Researcher: The target is a bacterial acylphosphatase, with this sequence: MPCLHVIVHGRVQGVGFRYFARHEARQRRLTGWVRNRPDGTVEAAARGSAPDLEHWIAALRSGPPAARVDRIERDEREIAGADDEFAIVD

The binder is a nanobody, numbered sequentially rather than by an antibody scheme, and starts as: ELQLVESGGGLVQAGGSLTVSCAASGFTDGIYVEGWSRQAPGKERELVAYITYEGNTFYEDTVKGRFTISRDNAKNTLYLQMNSLKPEDTAMYYCARKEYGAGSQPYWGQGTQVTVSG

Modelled complex:
Amino acid sequence: MPCLHVIVHGRVQGVGFRYFARHEARQRRLTGWVRNRPDGTVEAAARGSAPDLEHWIAALRSGPPAARVDRIERDEREIAGADDEFAIVD
Amino acid sequence: ELQLVESGGGLVQAGGSLTVSCAASGFTDGIYVEGWSRQAPGKERELVAYITYEGNTFYEDTVKGRFTISRDNAKNTLYLQMNSLKPEDTAMYYCARKEYGAGSQPYWGQGTQVTVSG
């Protein structure tokens, strides 16, 4: 199954974004992780079916009510921790 | 012109129930994600619950099973039914909504105070 790496830009820290990302991922049985980056972005990795990943990315473009999502960078690559139960990490 | 107005807050005894409401006016017909956040004194504002345009709901772990978010589209009103209230639920409760799409700015209400006494 494909593995995506994403960087989410905007007002995305301190707004519940990581909980949103984990919740939406677990609803779709995606594995992986999400974290805050020091530069103010949110970084994530996820593995699952291509349709489930696309639905997850679409949810991230909206984000939780308090977030403003300006841009999502994404690419397909293998990344450490992507097969673990989806979790918020440091 | 665009307004979110919370109401229904108040003082309640631990174990009691309260419903807070958020009436929206001036918003276009659109697709919105809507939710509640709360801020206790000296703490950061935290997400409590949200509901998507599809009806998908999320609850923060400490309120799951006790709180219910719902929406009445005919009245353009968002609700948070709070049951089994605890003193730690004491906070200013804010509703927010945001149109679906990248770059959309959230709108916030002024908040309604919920105080739970033991």

Where is the site?

Modeller: It spans helical target residues from Tyr19 to Arg28 and Ala58 to Ser62, the Gly63 to Ala67 loop, and the Arg68 to Ile72 strand. All structures and outcomes here are predictions, untested by experiment.

Researcher: What does Ala102Tyr+Gln105Ser do in the binder's CDR3?

Modeller: The start has no reliable pose, so its contacts are unknown. The calculation strongly favors this mutant, which becomes the baseline. Tyr102 hydrogen-bonds to target Arg61 and lies against it and Val69 through Ile72, while Ser105 grazes target Arg68. The ring may anchor the loop, but the pair does not separate the contributions.

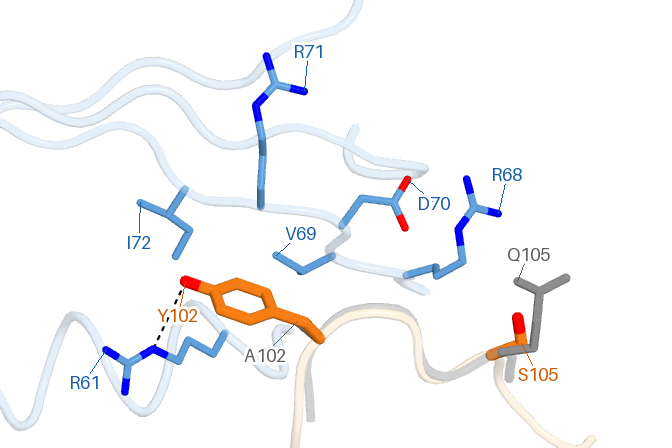
Ala102Tyr+Gln105Ser, old side chains gray and new orange, with target Arg61 and Arg68 through Ile72 in blue. The close-ups each come from a single predicted structure, whose polar contacts are dashed; a bond that most other predictions lack is treated as absent in the text.

Researcher: And Asn56Ser+Tyr102Thr?

Modeller: Asn56, in CDR2, hydrogen-bonds to target His23 and Glu24, and Tyr102 covers the strand. The pair is disfavored. Ser56 keeps only the His23 bond and Thr102 rests only on target Asp70, so either loss could matter.

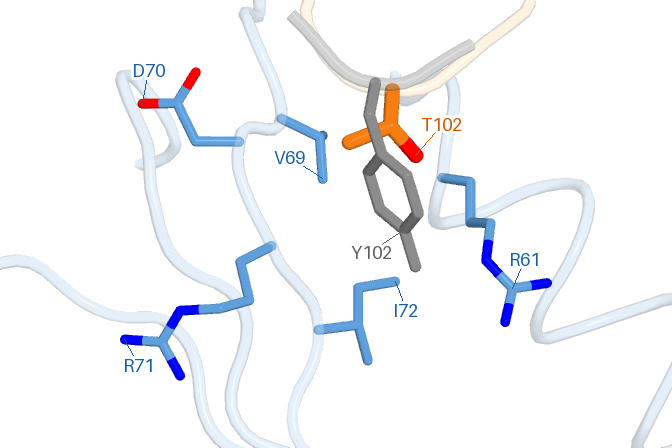
Tyr102Thr with target Arg61 and Val69 through Ile72.

Researcher: What about Gly101Thr?

Modeller: This CDR3 glycine brushes target Arg61, Ser62 and Val69. Threonine is disfavored. It only skims Arg61 and Val69, so its branched side chain may restrict the loop for little return.

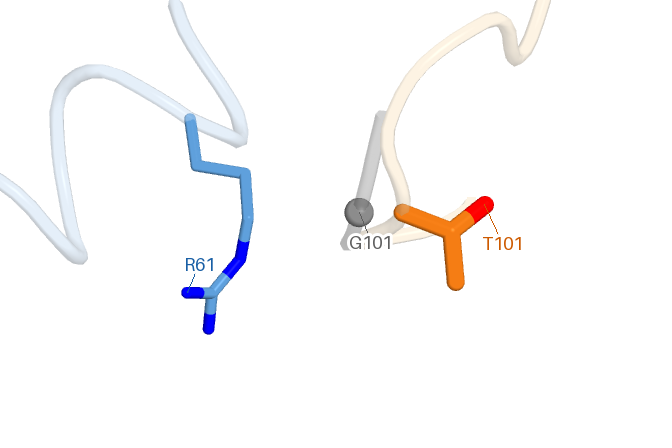
Gly101Thr beside target Arg61.

Researcher: How does Lys98Gln fare?

Modeller: Lys98, in CDR3, hydrogen-bonds to the target backbone at Ser62, Pro64 and Ala67, and lies against Pro65 and Ala67. The calculation strongly disfavors glutamine, finding no dependable pose. A shorter, neutral side chain probably cannot replace lysine's charged tip among those carbonyls.

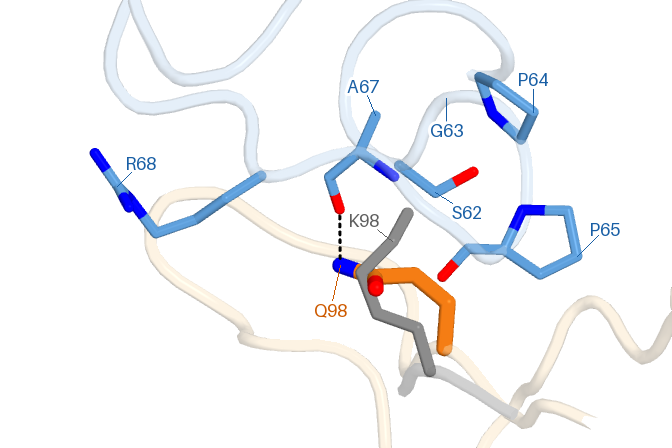
Lys98Gln with target Ser62 through Pro65, Ala67 and Arg68.

Researcher: And Phe58Leu+Pro106Leu?

Modeller: Phe58, in CDR2, rests on target Tyr19 and His23, and Pro106, in CDR3, on target Ala66. This mutant is strongly disfavored, and its placement becomes uncertain. Lost aromatic packing or an altered loop shape could be responsible.

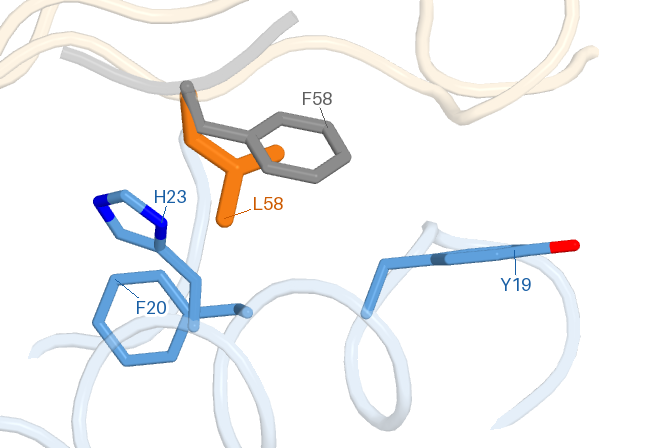
Phe58Leu with target Tyr19, Phe20 and His23.

Researcher: What happens with Val33Met+Tyr50Ser?

Modeller: Val33 in CDR1 and Tyr50 in CDR2 both meet target Pro65, and Tyr50 also contacts target Phe20 and hydrogen-bonds to Glu24. The pair is heavily disfavored, with no convincing pose. Methionine may crowd the proline, or serine may leave a gap.

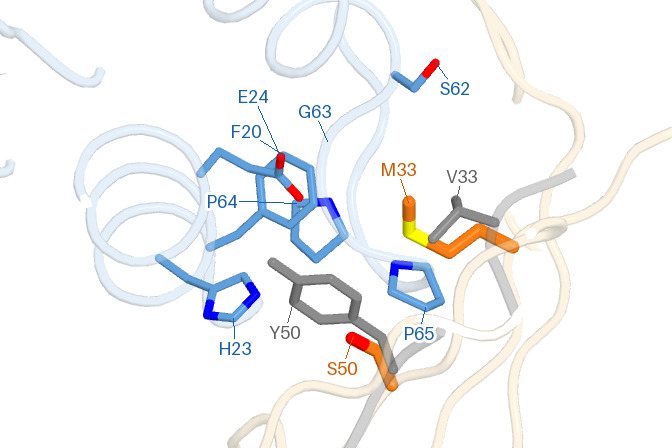
Val33Met+Tyr50Ser with target Phe20, His23, Glu24 and Ser62 through Pro65.

Researcher: And Val33Tyr alone?

Modeller: Valine offers target Pro65 a compact hydrophobic surface. The calculation strongly disfavors tyrosine and cannot place the binder reliably, which suggests too little room for a ring.

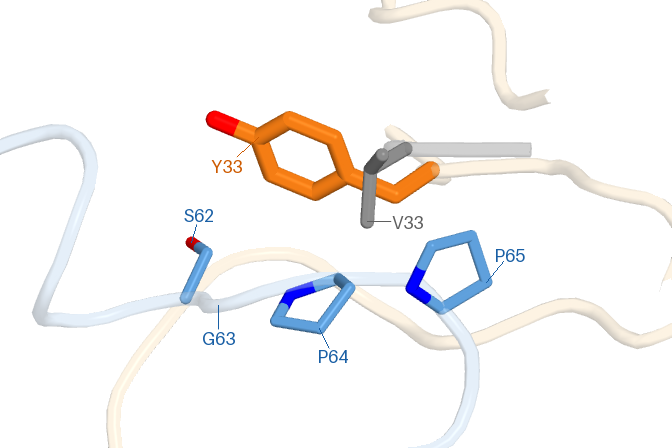
Val33Tyr with target Ser62 through Pro65.

Researcher: What about Asn56Ser by itself?

Modeller: Asparagine bonds to target His23 and Glu24. The outcome is essentially unchanged, and the baseline keeps Asn56. Serine only brushes those residues and Gln27, so the bonds appear dispensable.

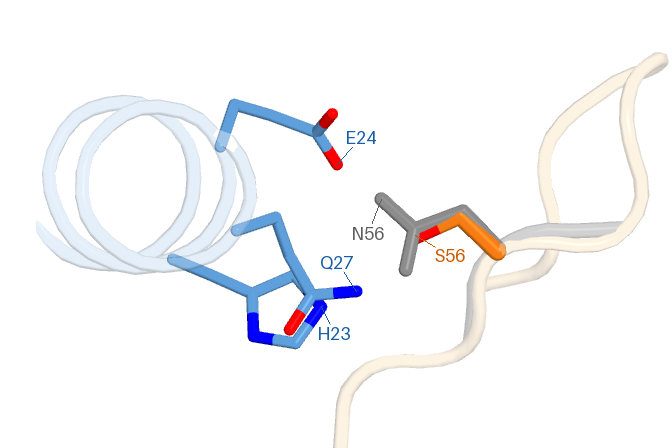
Asn56Ser with target His23, Glu24 and Gln27.

Researcher: How about Gly101Trp?

Modeller: Glycine sits lightly against target Arg61, Ser62 and Val69. Tryptophan is disfavored. It makes scant contact, while binder Lys98 loses its bonds to target Pro64 and Ala67, and Tyr102 its bond to target Arg61. As with threonine, a side chain here may disturb the loop.

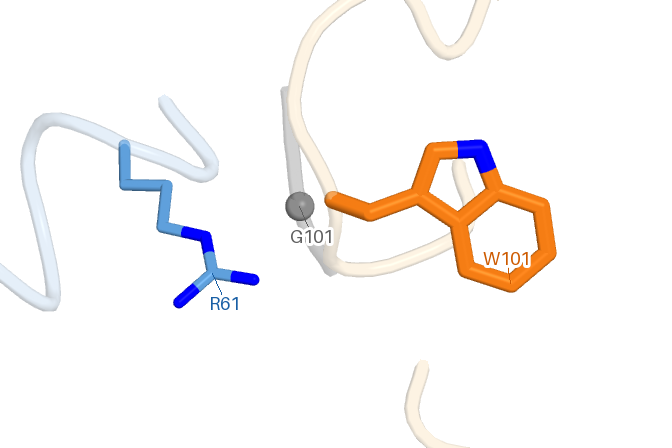
Gly101Trp beside target Arg61.

Researcher: And Tyr102Thr on its own?

Modeller: Tyrosine spans target Arg61 and the strand. The calculation disfavors threonine, which merely grazes target Arg61 and Ser62. Binder Gly103 loses its backbone bond to target Val69, and Lys98 its bond to target Pro64 and packing against Ala67. This substitution probably explains the result for Asn56Ser+Tyr102Thr.

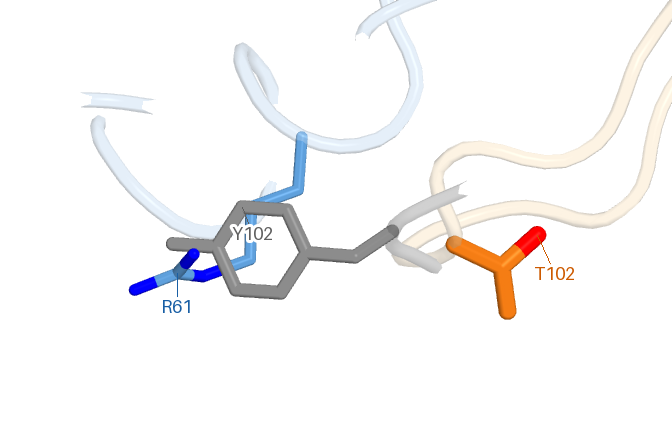
Tyr102Thr near target Arg61, with the old binder laid onto the new pose.

Researcher: What does Tyr102His do?

Modeller: It replaces the same ring across target Arg61 and the strand, and is strongly disfavored. Histidine contacts only target Asp70, bonding to its backbone. Tyrosine's broad coverage seems important, though the contacts do not explain why histidine fares worse than threonine.

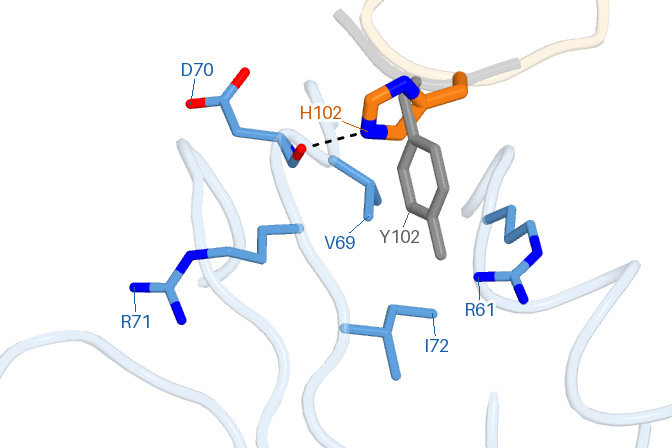
Tyr102His with target Arg61 and Val69 through Ile72.

Researcher: And Glu34Trp+Pro106Tyr?

Modeller: Glu34, in CDR1, just reaches target Pro65, and Pro106 sits against target Ala66. The calculation heavily disfavors this mutant and gives no trustworthy pose. Either large ring might crowd the target loop.

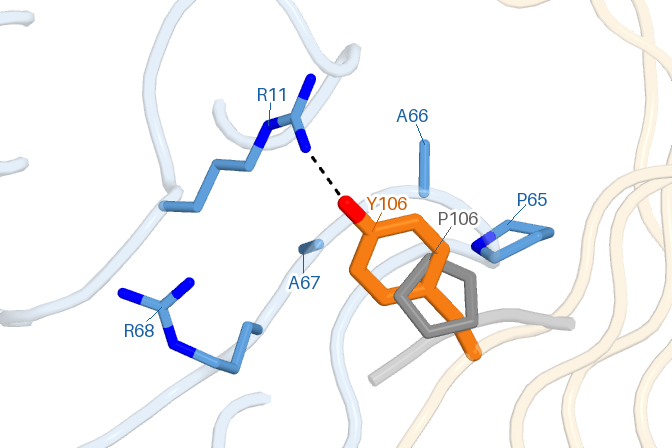
Pro106Tyr with target Arg11 and Pro65 through Arg68.

Researcher: What about Ser104Tyr?

Modeller: Ser104, in CDR3, lightly touches target Ala67 and Arg68. Tyrosine is favored and joins the baseline. Its contacts remain just as faint, and binder Lys98 loses its bonds to target Pro64 and Ala67, so the contacts do not explain the gain.

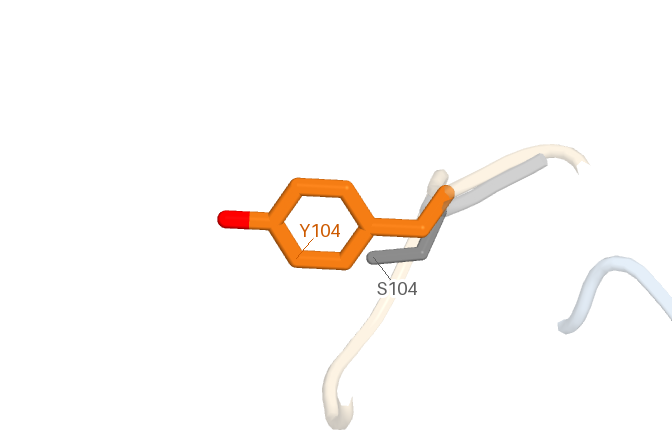
Ser104Tyr, with no target residue close enough to draw.

Researcher: How does Asn56His compare?

Modeller: Asn56 still bonds to target His23 and Glu24. Histidine is disfavored, and only skims target Glu24 and Arg28. Since serine gives up the same bonds without penalty, the ring's bulk is the likelier cause.

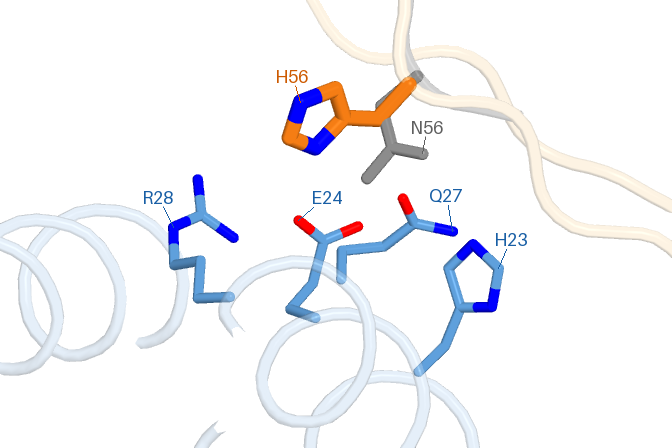
Asn56His with target His23, Glu24, Gln27 and Arg28.

Researcher: And Gly103Ile?

Modeller: Gly103, in CDR3, hydrogen-bonds backbone to backbone with target Val69. The calculation strongly disfavors isoleucine, leaving the pose unresolved. A branched side chain probably prevents that close approach to the strand.

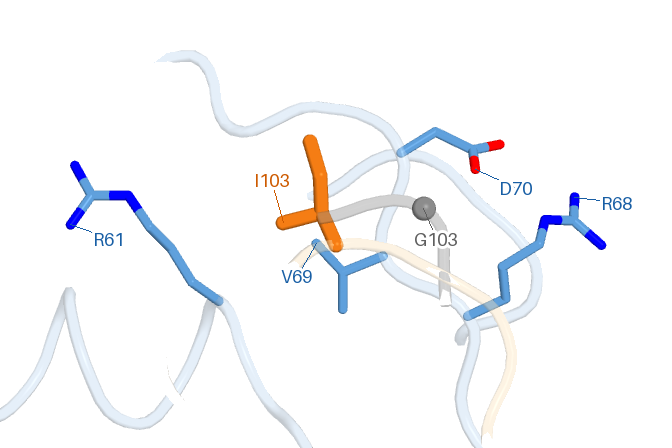
Gly103Ile with target Arg61 and Arg68 through Asp70.

Researcher: What happens with Thr57Ile?

Modeller: Thr57, in CDR2, bonds through its backbone to target His23. This substitution is favored and enters the baseline. Isoleucine keeps that bond, and binder Lys98 regains its bond to target Pro64. Any benefit seems indirect, as the new side chain adds no contact.

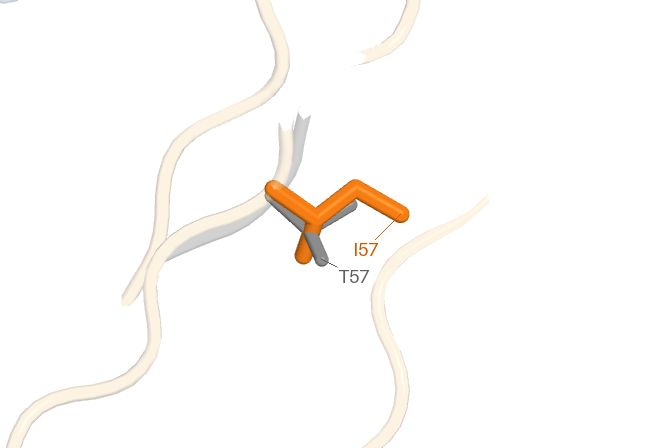
Thr57Ile, with no target residue near enough to show.

Researcher: And Gly35Ile?

Modeller: Gly35, in CDR1, makes slight contact with target Pro65. Isoleucine is strongly disfavored, and no reliable pose emerges. The added bulk probably crowds the space around that proline.

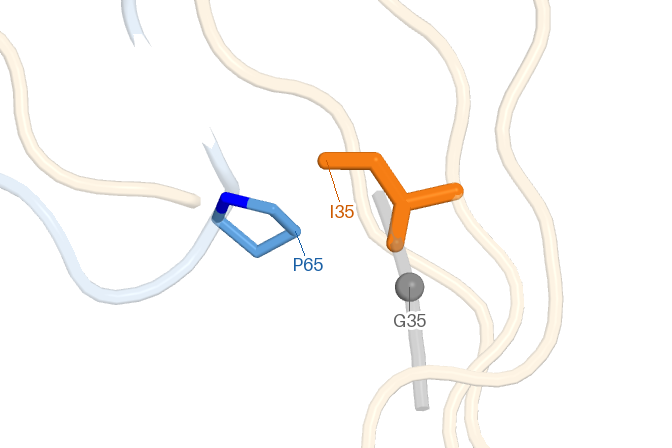
Gly35Ile beside target Pro65.

Researcher: Which design ranks highest overall?

Modeller: Ala102Tyr+Gln105Ser+Ser104Tyr+Thr57Ile, which is strongly favored over the start and has a confidently predicted interface. Its sequence is: ELQLVESGGGLVQAGGSLTVSCAASGFTDGIYVEGWSRQAPGKERELVAYITYEGNIFYEDTVKGRFTISRDNAKNTLYLQMNSLKPEDTAMYYCARKEYGYGYSPYWGQGTQVTVSG

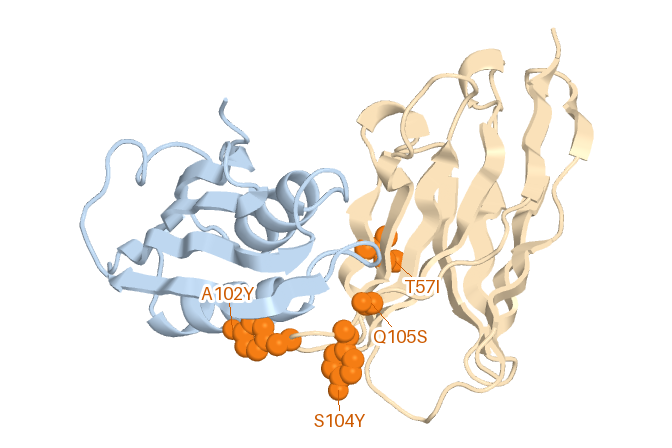
The final complex, target pale blue and binder pale orange, with side chains that differ from the start as orange spheres.

Researcher: What does this target want from a binder?

Modeller: The predictions favor a close fit around its loop, with binder Val33, Tyr50 and Ala96 against target Pro65, and binder Pro106 and Trp108 against target Ala66. They also favor a long, positive Lys98 reaching that loop's backbone carbonyls. Along the target strand they prefer the broad ring of Tyr102, with Gly103 allowing backbone pairing.

On the helices, the modelled interface uses aromatic and polar side chains: binder Phe58 meets target Tyr19 and His23, Tyr50 meets target Phe20 and Glu24, Tyr100 meets target Ala58 and Ser62, and Glu54 forms a salt bridge with target Arg28.

Elsewhere in the binder, Tyr104 and Ile57 are favored for unclear reasons, and position 56 accepts asparagine or serine better than histidine. The predictions argue against a large ring at 33, bulk in place of glycines 35, 101 and 103, and shorter replacements for Lys98 or Tyr102.